Client: The target is alpha-ribazole phosphatase from Nitrospinota: MKGKPNCRILLFRHGETANSKEVCFNGHHDVELSERGKKQFLYWADILQKENLKAIYSSDLRRTRNSAQYIAYKHGLKPIAFPELRELSFGTWEGMSFAEVEAAYPGEMEERMQNITTFKADGGETYSQLKARVIPKFEEIVTLHSNDQIVMVCHGGVNRIILAHLLGIPIDRIFRIHQDYAALNIIQYYDKGPVVEFIGNSELYPSQKDKIKTTIQ

The starting minibinder is: HDDDDDSEELMVELEELEKQVEEALEEVEKDSDDDDGDDKDGKNMEEALKFFLRILKRLKKKFDDNGGFSDSDLNMFFQMFEMFLEILEGL

Folding the sequences together gives this model.
Amino acid sequence: MKGKPNCRILLFRHGETANSKEVCFNGHHDVELSERGKKQFLYWADILQKENLKAIYSSDLRRTRNSAQYIAYKHGLKPIAFPELRELSFGTWEGMSFAEVEAAYPGEMEERMQNITTFKADGGETYSQLKARVIPKFEEIVTLHSNDQIVMVCHGGVNRIILAHLLGIPIDRIFRIHQDYAALNIIQYYDKGPVVEFIGNSELYPSQKDKIKTTIQ
Amino acid sequence: HDDDDDSEELMVELEELEKQVEEALEEVEKDSDDDDGDDKDGKNMEEALKFFLRILKRLKKKFDDNGGFSDSDLNMFFQMFEMFLEILEGL
């Protein structure tokens, strides 16, 4: 059993978006990082600059790809982007704020909250459909990386699906996993399977707590 | 222990959150007139906070009617709590 390859994954949520205060349903709508989001990943780039990173992955949306690019520059890498890693599609809600959805589609937001696994806006996805595209791509990436350390920069829903899958958490409980902007999660694959070593709510960029830094060393 | 003890503690947390949401809503309603014209951020925040109050009141009624919360009720609470935290960080 010893000597089998393993993979260490630094799994991030992208940085803060320019529209974060609007509580918008971004999904596949290709929003930009805020200035704070950029600073969050400049900080992570500095923290990780001496790490040995084999590859860096993201979705093909700007908020994940640009977040990943800050880290990738320090390592002479380019992010490898996959559409399978995109956030949940919100269909007709995409690009809309909370108030706009409530005005245009009264009752749908409450229906979603009551039926999180089966609800989808027209043209969108359920979380089961998200899982069906994310998990095979995640596992494919892991199989490419024996004894490697890699970075993946994804989305809040995507990270919850990955973490819930690895921990055996039912899909209707994924929101019990908190994922701040620029949060770091650490997954270590061993011969017997993965261990989620860290589920982060890092305050690494704000001027506050820094206790999480010990898990990266 | 069973879920009944945890449900009573959660009800206390729900009532405290409700007070925080009500206070936040009062603040947003006072500030909505400072930015004349197109204050989409203030209206969006106000509508989100009103929605959270409706859901909180329904959860409290379900607790009163059923003597506890289902897994579906708890999942709804945690989804809403995360959105509320994002709103509070924006204030």

Consultant: All structures and binding outcomes here are computer predictions, not measurements.

Client: Might the binder's Met80Val variant be expected to bind the target more poorly?

Consultant: No; it is predicted to bind better. Met80, in helix 3, has no steady target contact, whereas valine rests against target Met113. The compact side chain probably fits better there. This design becomes the parent.

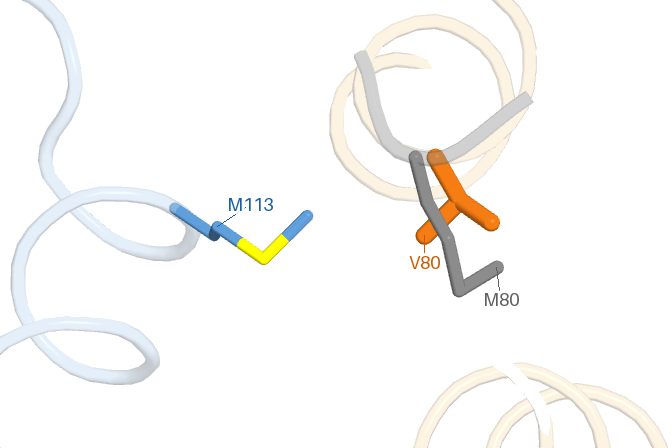
Met80Val beside target Met113, with the old side chain gray, the new one orange and target residues blue. Throughout, dashed lines are the polar contacts of just the one model drawn; some don't hold up in repeat predictions, and the text doesn't count them.

Client: Would Gln20Lys, Asn75Gly, Gln79Tyr and Leu88His help or hurt the interaction?

Consultant: Hurt, by prediction, so the parent stays. In helix 3, Gly75 loses asparagine's hydrogen bonds to target Asp172 and Arg176. Tyr79 trades a hydrogen bond to the target's Met113 backbone for one to Arg112. Either could be costly; positions 20 and 88 make no lasting contact.

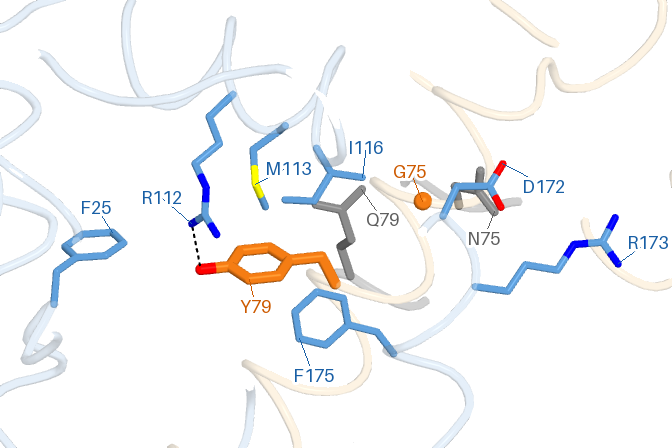
Gln79Tyr and Asn75Gly near target Arg112, Met113, Ile116, Asp172 and Phe175.

Client: Would you expect Glu16Leu, Phe51Met and Glu89Ser to help this binder engage the target?

Consultant: No, I expect them to hinder it greatly. Phe51, in helix 2, lies against target Phe98, Met109, Glu110 and Met113; methionine keeps only the first two, suggesting that this patch suits a broad ring. Ser89 also leaves target Asp180 and Tyr181 for a backbone hydrogen bond with Arg36. Position 16 is outside the interface.

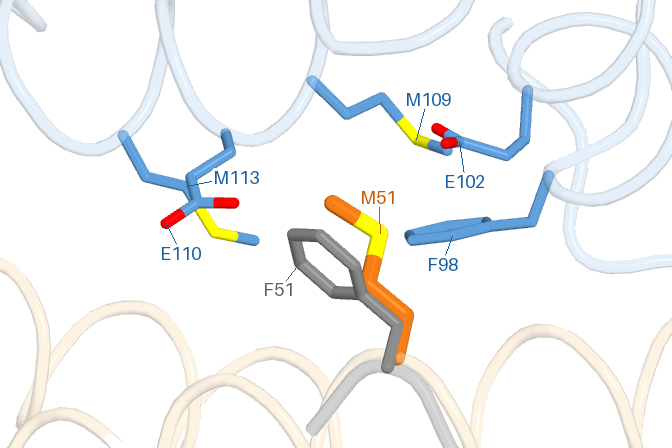
Phe51Met among target Phe98, Met109, Glu110 and Met113.

Client: For Gln20Val, Phe51Val, Asp71Trp and Glu89Arg, which way does binding move?

Consultant: Sharply downward in the prediction. No reliable bound arrangement emerges, so the new contacts are unknown. Removing the Phe51 ring and Asp71's salt bridge to target Arg173 may both contribute.

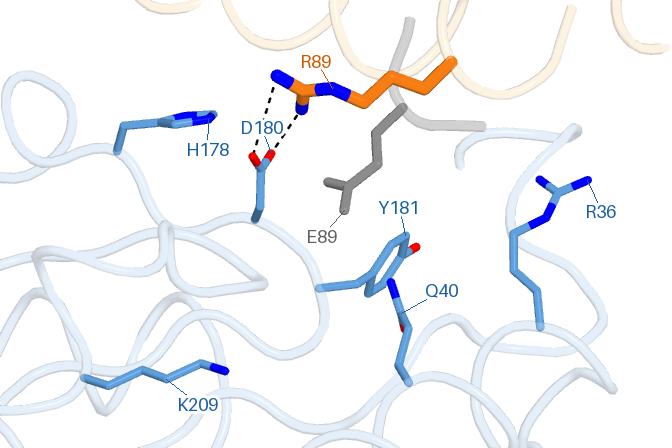
Glu89Arg with target Arg36, His178, Asp180 and Tyr181.

Client: Might Phe51Tyr with Glu86Ala bind more poorly?

Consultant: Yes, poorer binding is expected. Tyr51 hydrogen-bonds to the target's Glu110 backbone and still touches Met113, but loses Phe98 and Met109. Ala86, in helix 3, gives up a salt bridge to target Arg13. The two effects cannot be separated.

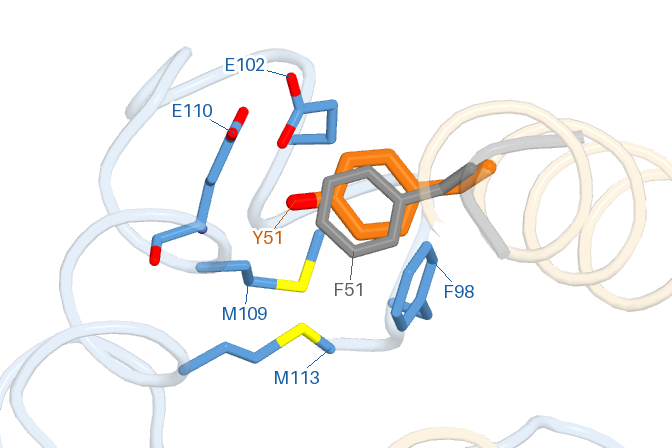
Phe51Tyr beside target Phe98, Met109, Glu110 and Met113.

Client: Would Asn44Thr, Ile55Thr and Glu82Tyr help or hurt?

Consultant: Hurt badly, the prediction says, and the binder cannot be placed with confidence. In the parent, Asn44 hydrogen-bonds to target Ser97, Ile55 touches target Glu110, and Glu82 pairs with target Arg160. Tyrosine cannot supply that last charge, which may be part of the problem.

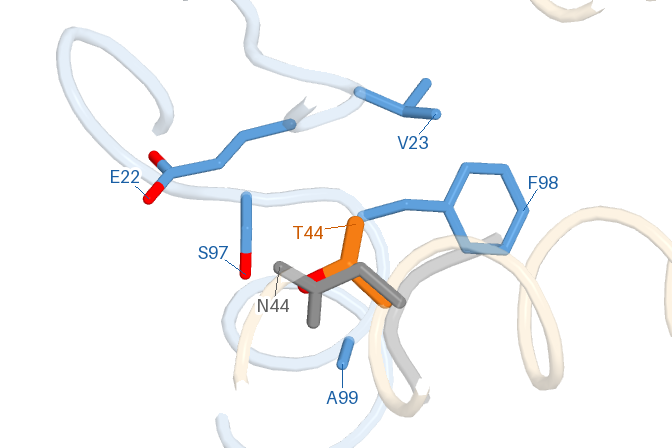
Asn44Thr near target Glu22, Ser97, Phe98 and Ala99.

Client: Would you expect Glu86Lys and Glu89Arg to help engagement?

Consultant: No, they are predicted to hinder it. Arg89 replaces a like-charge encounter with target Asp180 by a salt bridge, but Lys86 loses the bridge to target Arg13. That loss probably outweighs the gain, consistent with the Glu86Ala design.

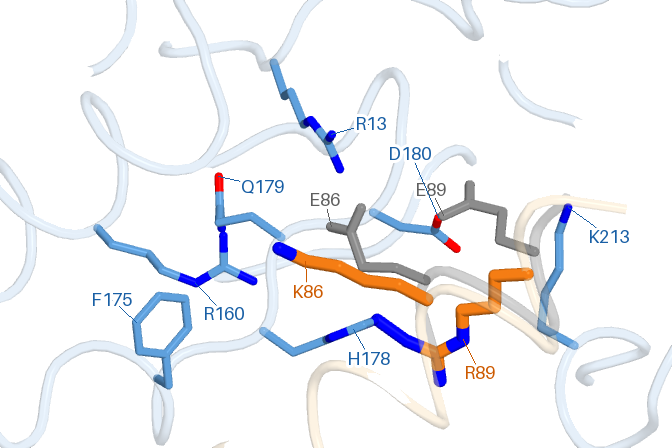
Glu89Arg and Glu86Lys near target Arg13, His178 and Asp180.

Client: For Asp41Ile, Glu82Asp and Glu89Lys, what is the direction of any change?

Consultant: Upward: predicted binding improves, giving a new parent. Ile41, in helix 2, removes an acid near target Glu22 and leans on target Lys21. Lys89 forms a salt bridge with target Asp180, this time with binder Glu86 intact. Asp82 preserves the links to target Arg160, Phe175 and His178. Relief of two repulsions is a plausible explanation, though no change is isolated.

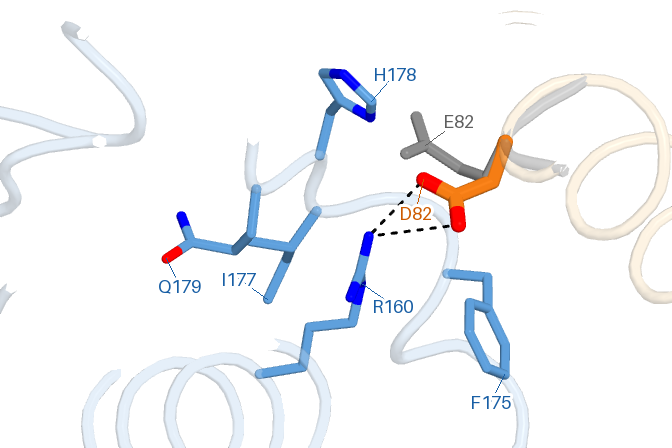
Glu82Asp beside target Arg160, Phe175 and His178.

Client: Might Ile41Phe, Met45Ala, Glu47Met and Asn75Asp weaken binding?

Consultant: Yes, much poorer binding is expected. Asp75 gains a salt bridge to target Arg176, but puts negative charge beside target Asp172, where asparagine made hydrogen bonds. Ala45 loses contact with target Lys21, while positions 41 and 47 keep their partners. I suspect the adjacent acids.

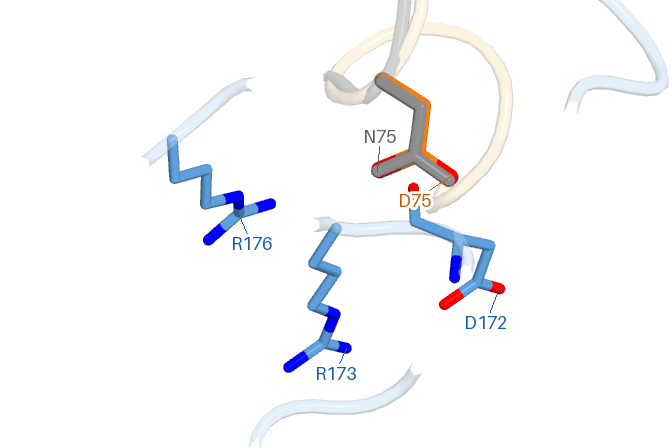
Asn75Asp with target Asp172, Arg173 and Arg176.

Client: Would Ala48Met and Arg58Lys help or hurt?

Consultant: Help, as modelled, and both helix 2 changes carry forward. Ala48 touches only target Phe98, while methionine also reaches target Val23, plausibly burying more nonpolar surface. Lys58 retains the salt bridge to target Glu110. Binder Asn44 also gains hydrogen bonds to the target backbone at Phe98 and Ala99.

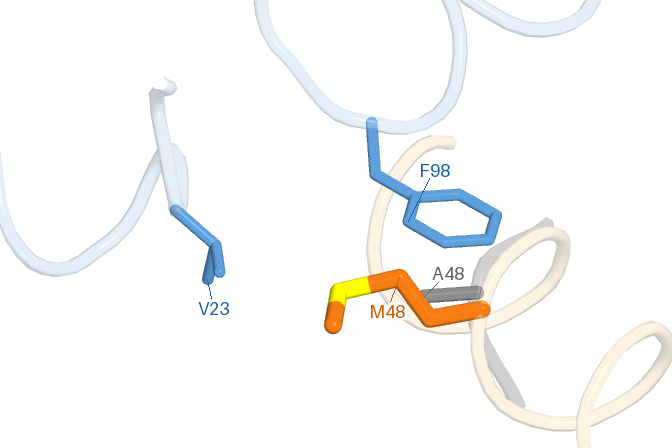
Ala48Met beside target Val23 and Phe98.

Client: Would you expect Leu56Ile and Leu74Glu to help engagement?

Consultant: No, predicted engagement seems unaffected, so neither is kept. Leu74 only grazes target Arg176, and glutamate makes a salt bridge there; position 56 stays out of contact. An exposed ion pair may add little because water competes for both charges.

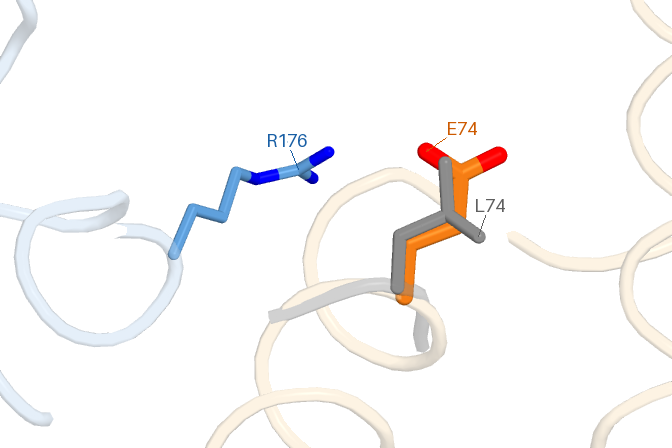
Leu74Glu beside target Arg176.

Client: For Glu47Val, Ser72Lys, Phe78Tyr and Gly90Ala, which way does binding go?

Consultant: Upward in the prediction, and all four enter the parent. Glu47 touches only target Ala99; valine adds target Phe98 and Glu102, and binder Phe51 now reaches Glu102 too. Lys72 remains marginal, Tyr78 stays against target Arg176, and Ala90 has no steady partner. The contacts point to Val47 without proving it responsible.

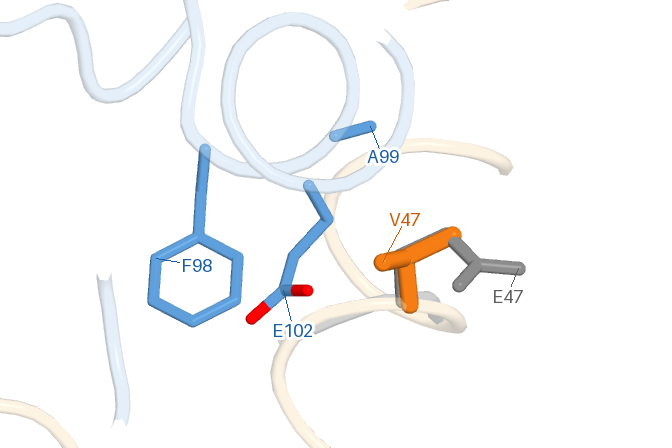
Glu47Val near target Phe98, Ala99 and Glu102.

Client: Might Asp71Glu bind more poorly?

Consultant: No; predicted binding is similar, and the parent stays. In helix 3, aspartate pairs with target Arg173, and the longer glutamate reaches target Arg176 as well. Again, an extra bridge to that arginine brings no evident benefit.

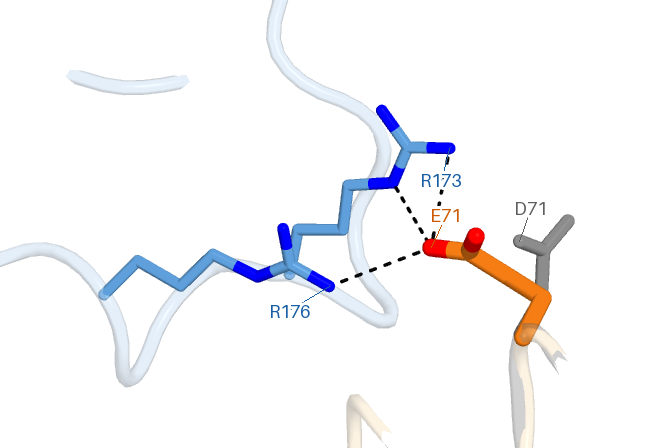
Asp71Glu beside target Arg173 and Arg176.

Client: Would Ile55Val, Asn75Arg and Asp82Tyr help or hurt?

Consultant: Hurt, according to the prediction. Val55 no longer reaches target Glu110, and Arg75 leaves target Asp172 for the Gln114 backbone. Tyr82 gains target Arg176 but loses the salt bridge to Arg160 and the hydrogen bond to His178. The new contacts apparently fail to compensate.

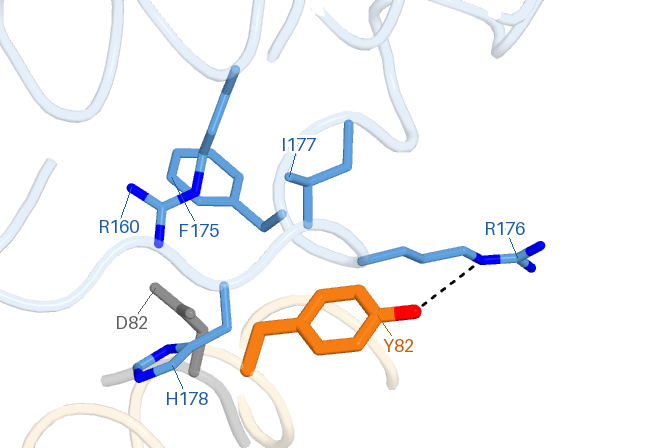
Asp82Tyr among target Arg160, Phe175, Arg176 and His178.

Client: Would you expect Val47Lys, Phe51Tyr, Ser72's replacement Lys72Leu, and Met83Pro to help engagement?

Consultant: No, they are predicted to hinder it severely, leaving no trustworthy complex. In the parent, Val47, Phe51 and Met83 together cover target Phe98 and Met113. Added polarity could disturb that patch, and proline, lacking a backbone amide hydrogen, could distort helix 3.

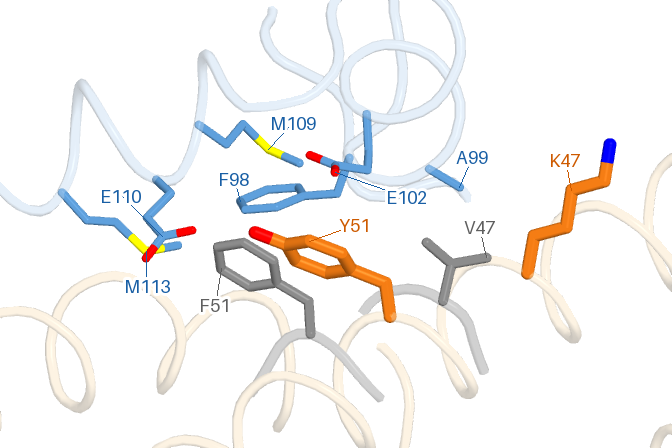
Phe51Tyr and Val47Lys with target Phe98, Ala99, Glu102 and Met113.

Client: For Val12Lys, what is the direction of any change?

Consultant: No directional change is predicted, and it is not kept. Neither side chain at this helix 1 position engages the target.

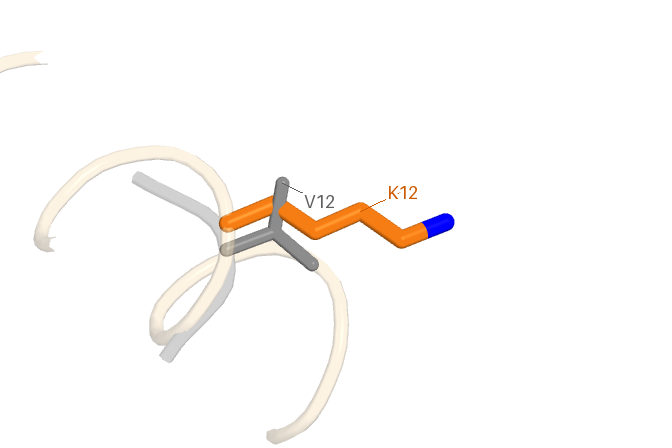
Val12Lys, with no target residue close enough to draw.

Client: Might Gly37Lys, Asp71Glu and Val80Ala weaken binding?

Consultant: Yes, poorer binding is expected. Valine sits against target Met113, which alanine hardly reaches. Loop position 37 makes no steady contact, and Glu71 repeats the bridges that made little difference alone, so the smaller side chain at 80 is the likeliest cause.

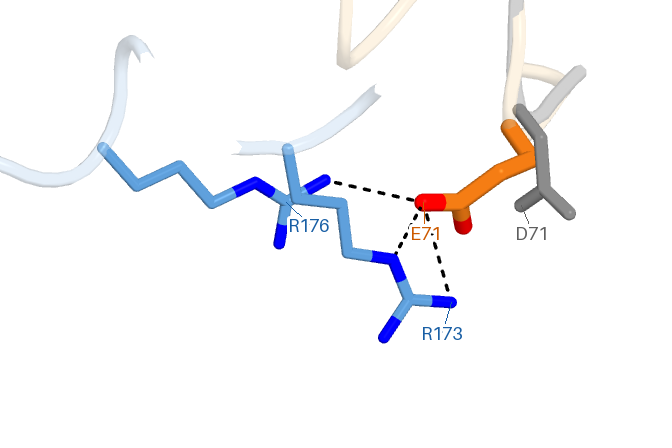
Asp71Glu near target Arg173 and Arg176.

Client: Would Met45Phe, Asp71Glu and Leu88Val help or hurt?

Consultant: Neither, really, by prediction, so the parent stands. Phe45 gains contact with target Val23, Glu71 again adds target Arg176 to Arg173, and position 88 stays off the interface. The contacts do not explain why the added packing yields nothing.

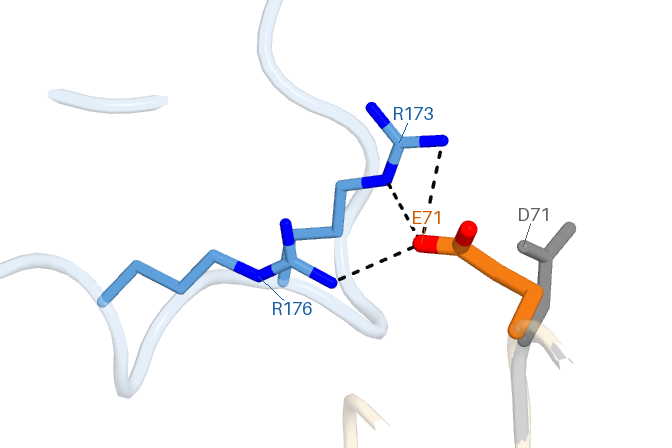
Asp71Glu with target Arg173 and Arg176.

Client: Which design is best overall?

Consultant: The current parent, predicted to bind far better than the start, with a confidently modelled interface. It carries Asp41Ile, Glu47Val, Ala48Met, Arg58Lys, Ser72Lys, Phe78Tyr, Met80Val, Glu82Asp, Glu89Lys and Gly90Ala.

Its sequence is: HDDDDDSEELMVELEELEKQVEEALEEVEKDSDDDDGDDKIGKNMEVMLKFFLRILKKLKKKFDDNGGFSDKDLNMFYQVFDMFLEILKAL

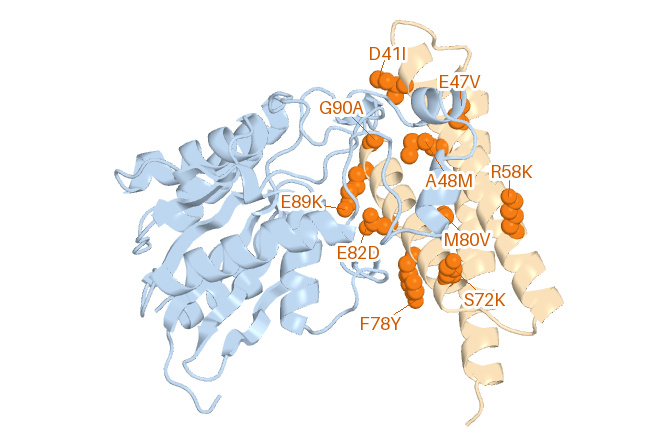
The final complex, with the target pale blue, the binder pale orange and side chains that differ from the start as orange spheres.

Client: What does this target want from a binder?

Consultant: The predictions favor nonpolar cover from helices 2 and 3 over target Val23, Phe98 and Met113. In the binder, that means valine at 47 and 80, methionine at 48, 76 and 83, and phenylalanine at 51. Among the gains, only Val80's is established on its own.

Around that patch they favor matched charges: binder Asp71, Asp82 and Glu86 facing target Arg173, Arg160 and Arg13, and binder Lys58 and Lys89 facing target Glu110 and Asp180. Neutral binder residues suit other sites, with Ile41 against target Lys21 and asparagines at 44 and 75 hydrogen-bonding to the target backbone.

They lean against replacing Phe51, shrinking Val80 to alanine, removing the acids at 82 or 86, placing acids beside target Glu22, Asp172 or Asp180, and putting proline in helix 3, although these warnings come from combined changes. Extra salt bridges to target Arg176 offer no predicted advantage.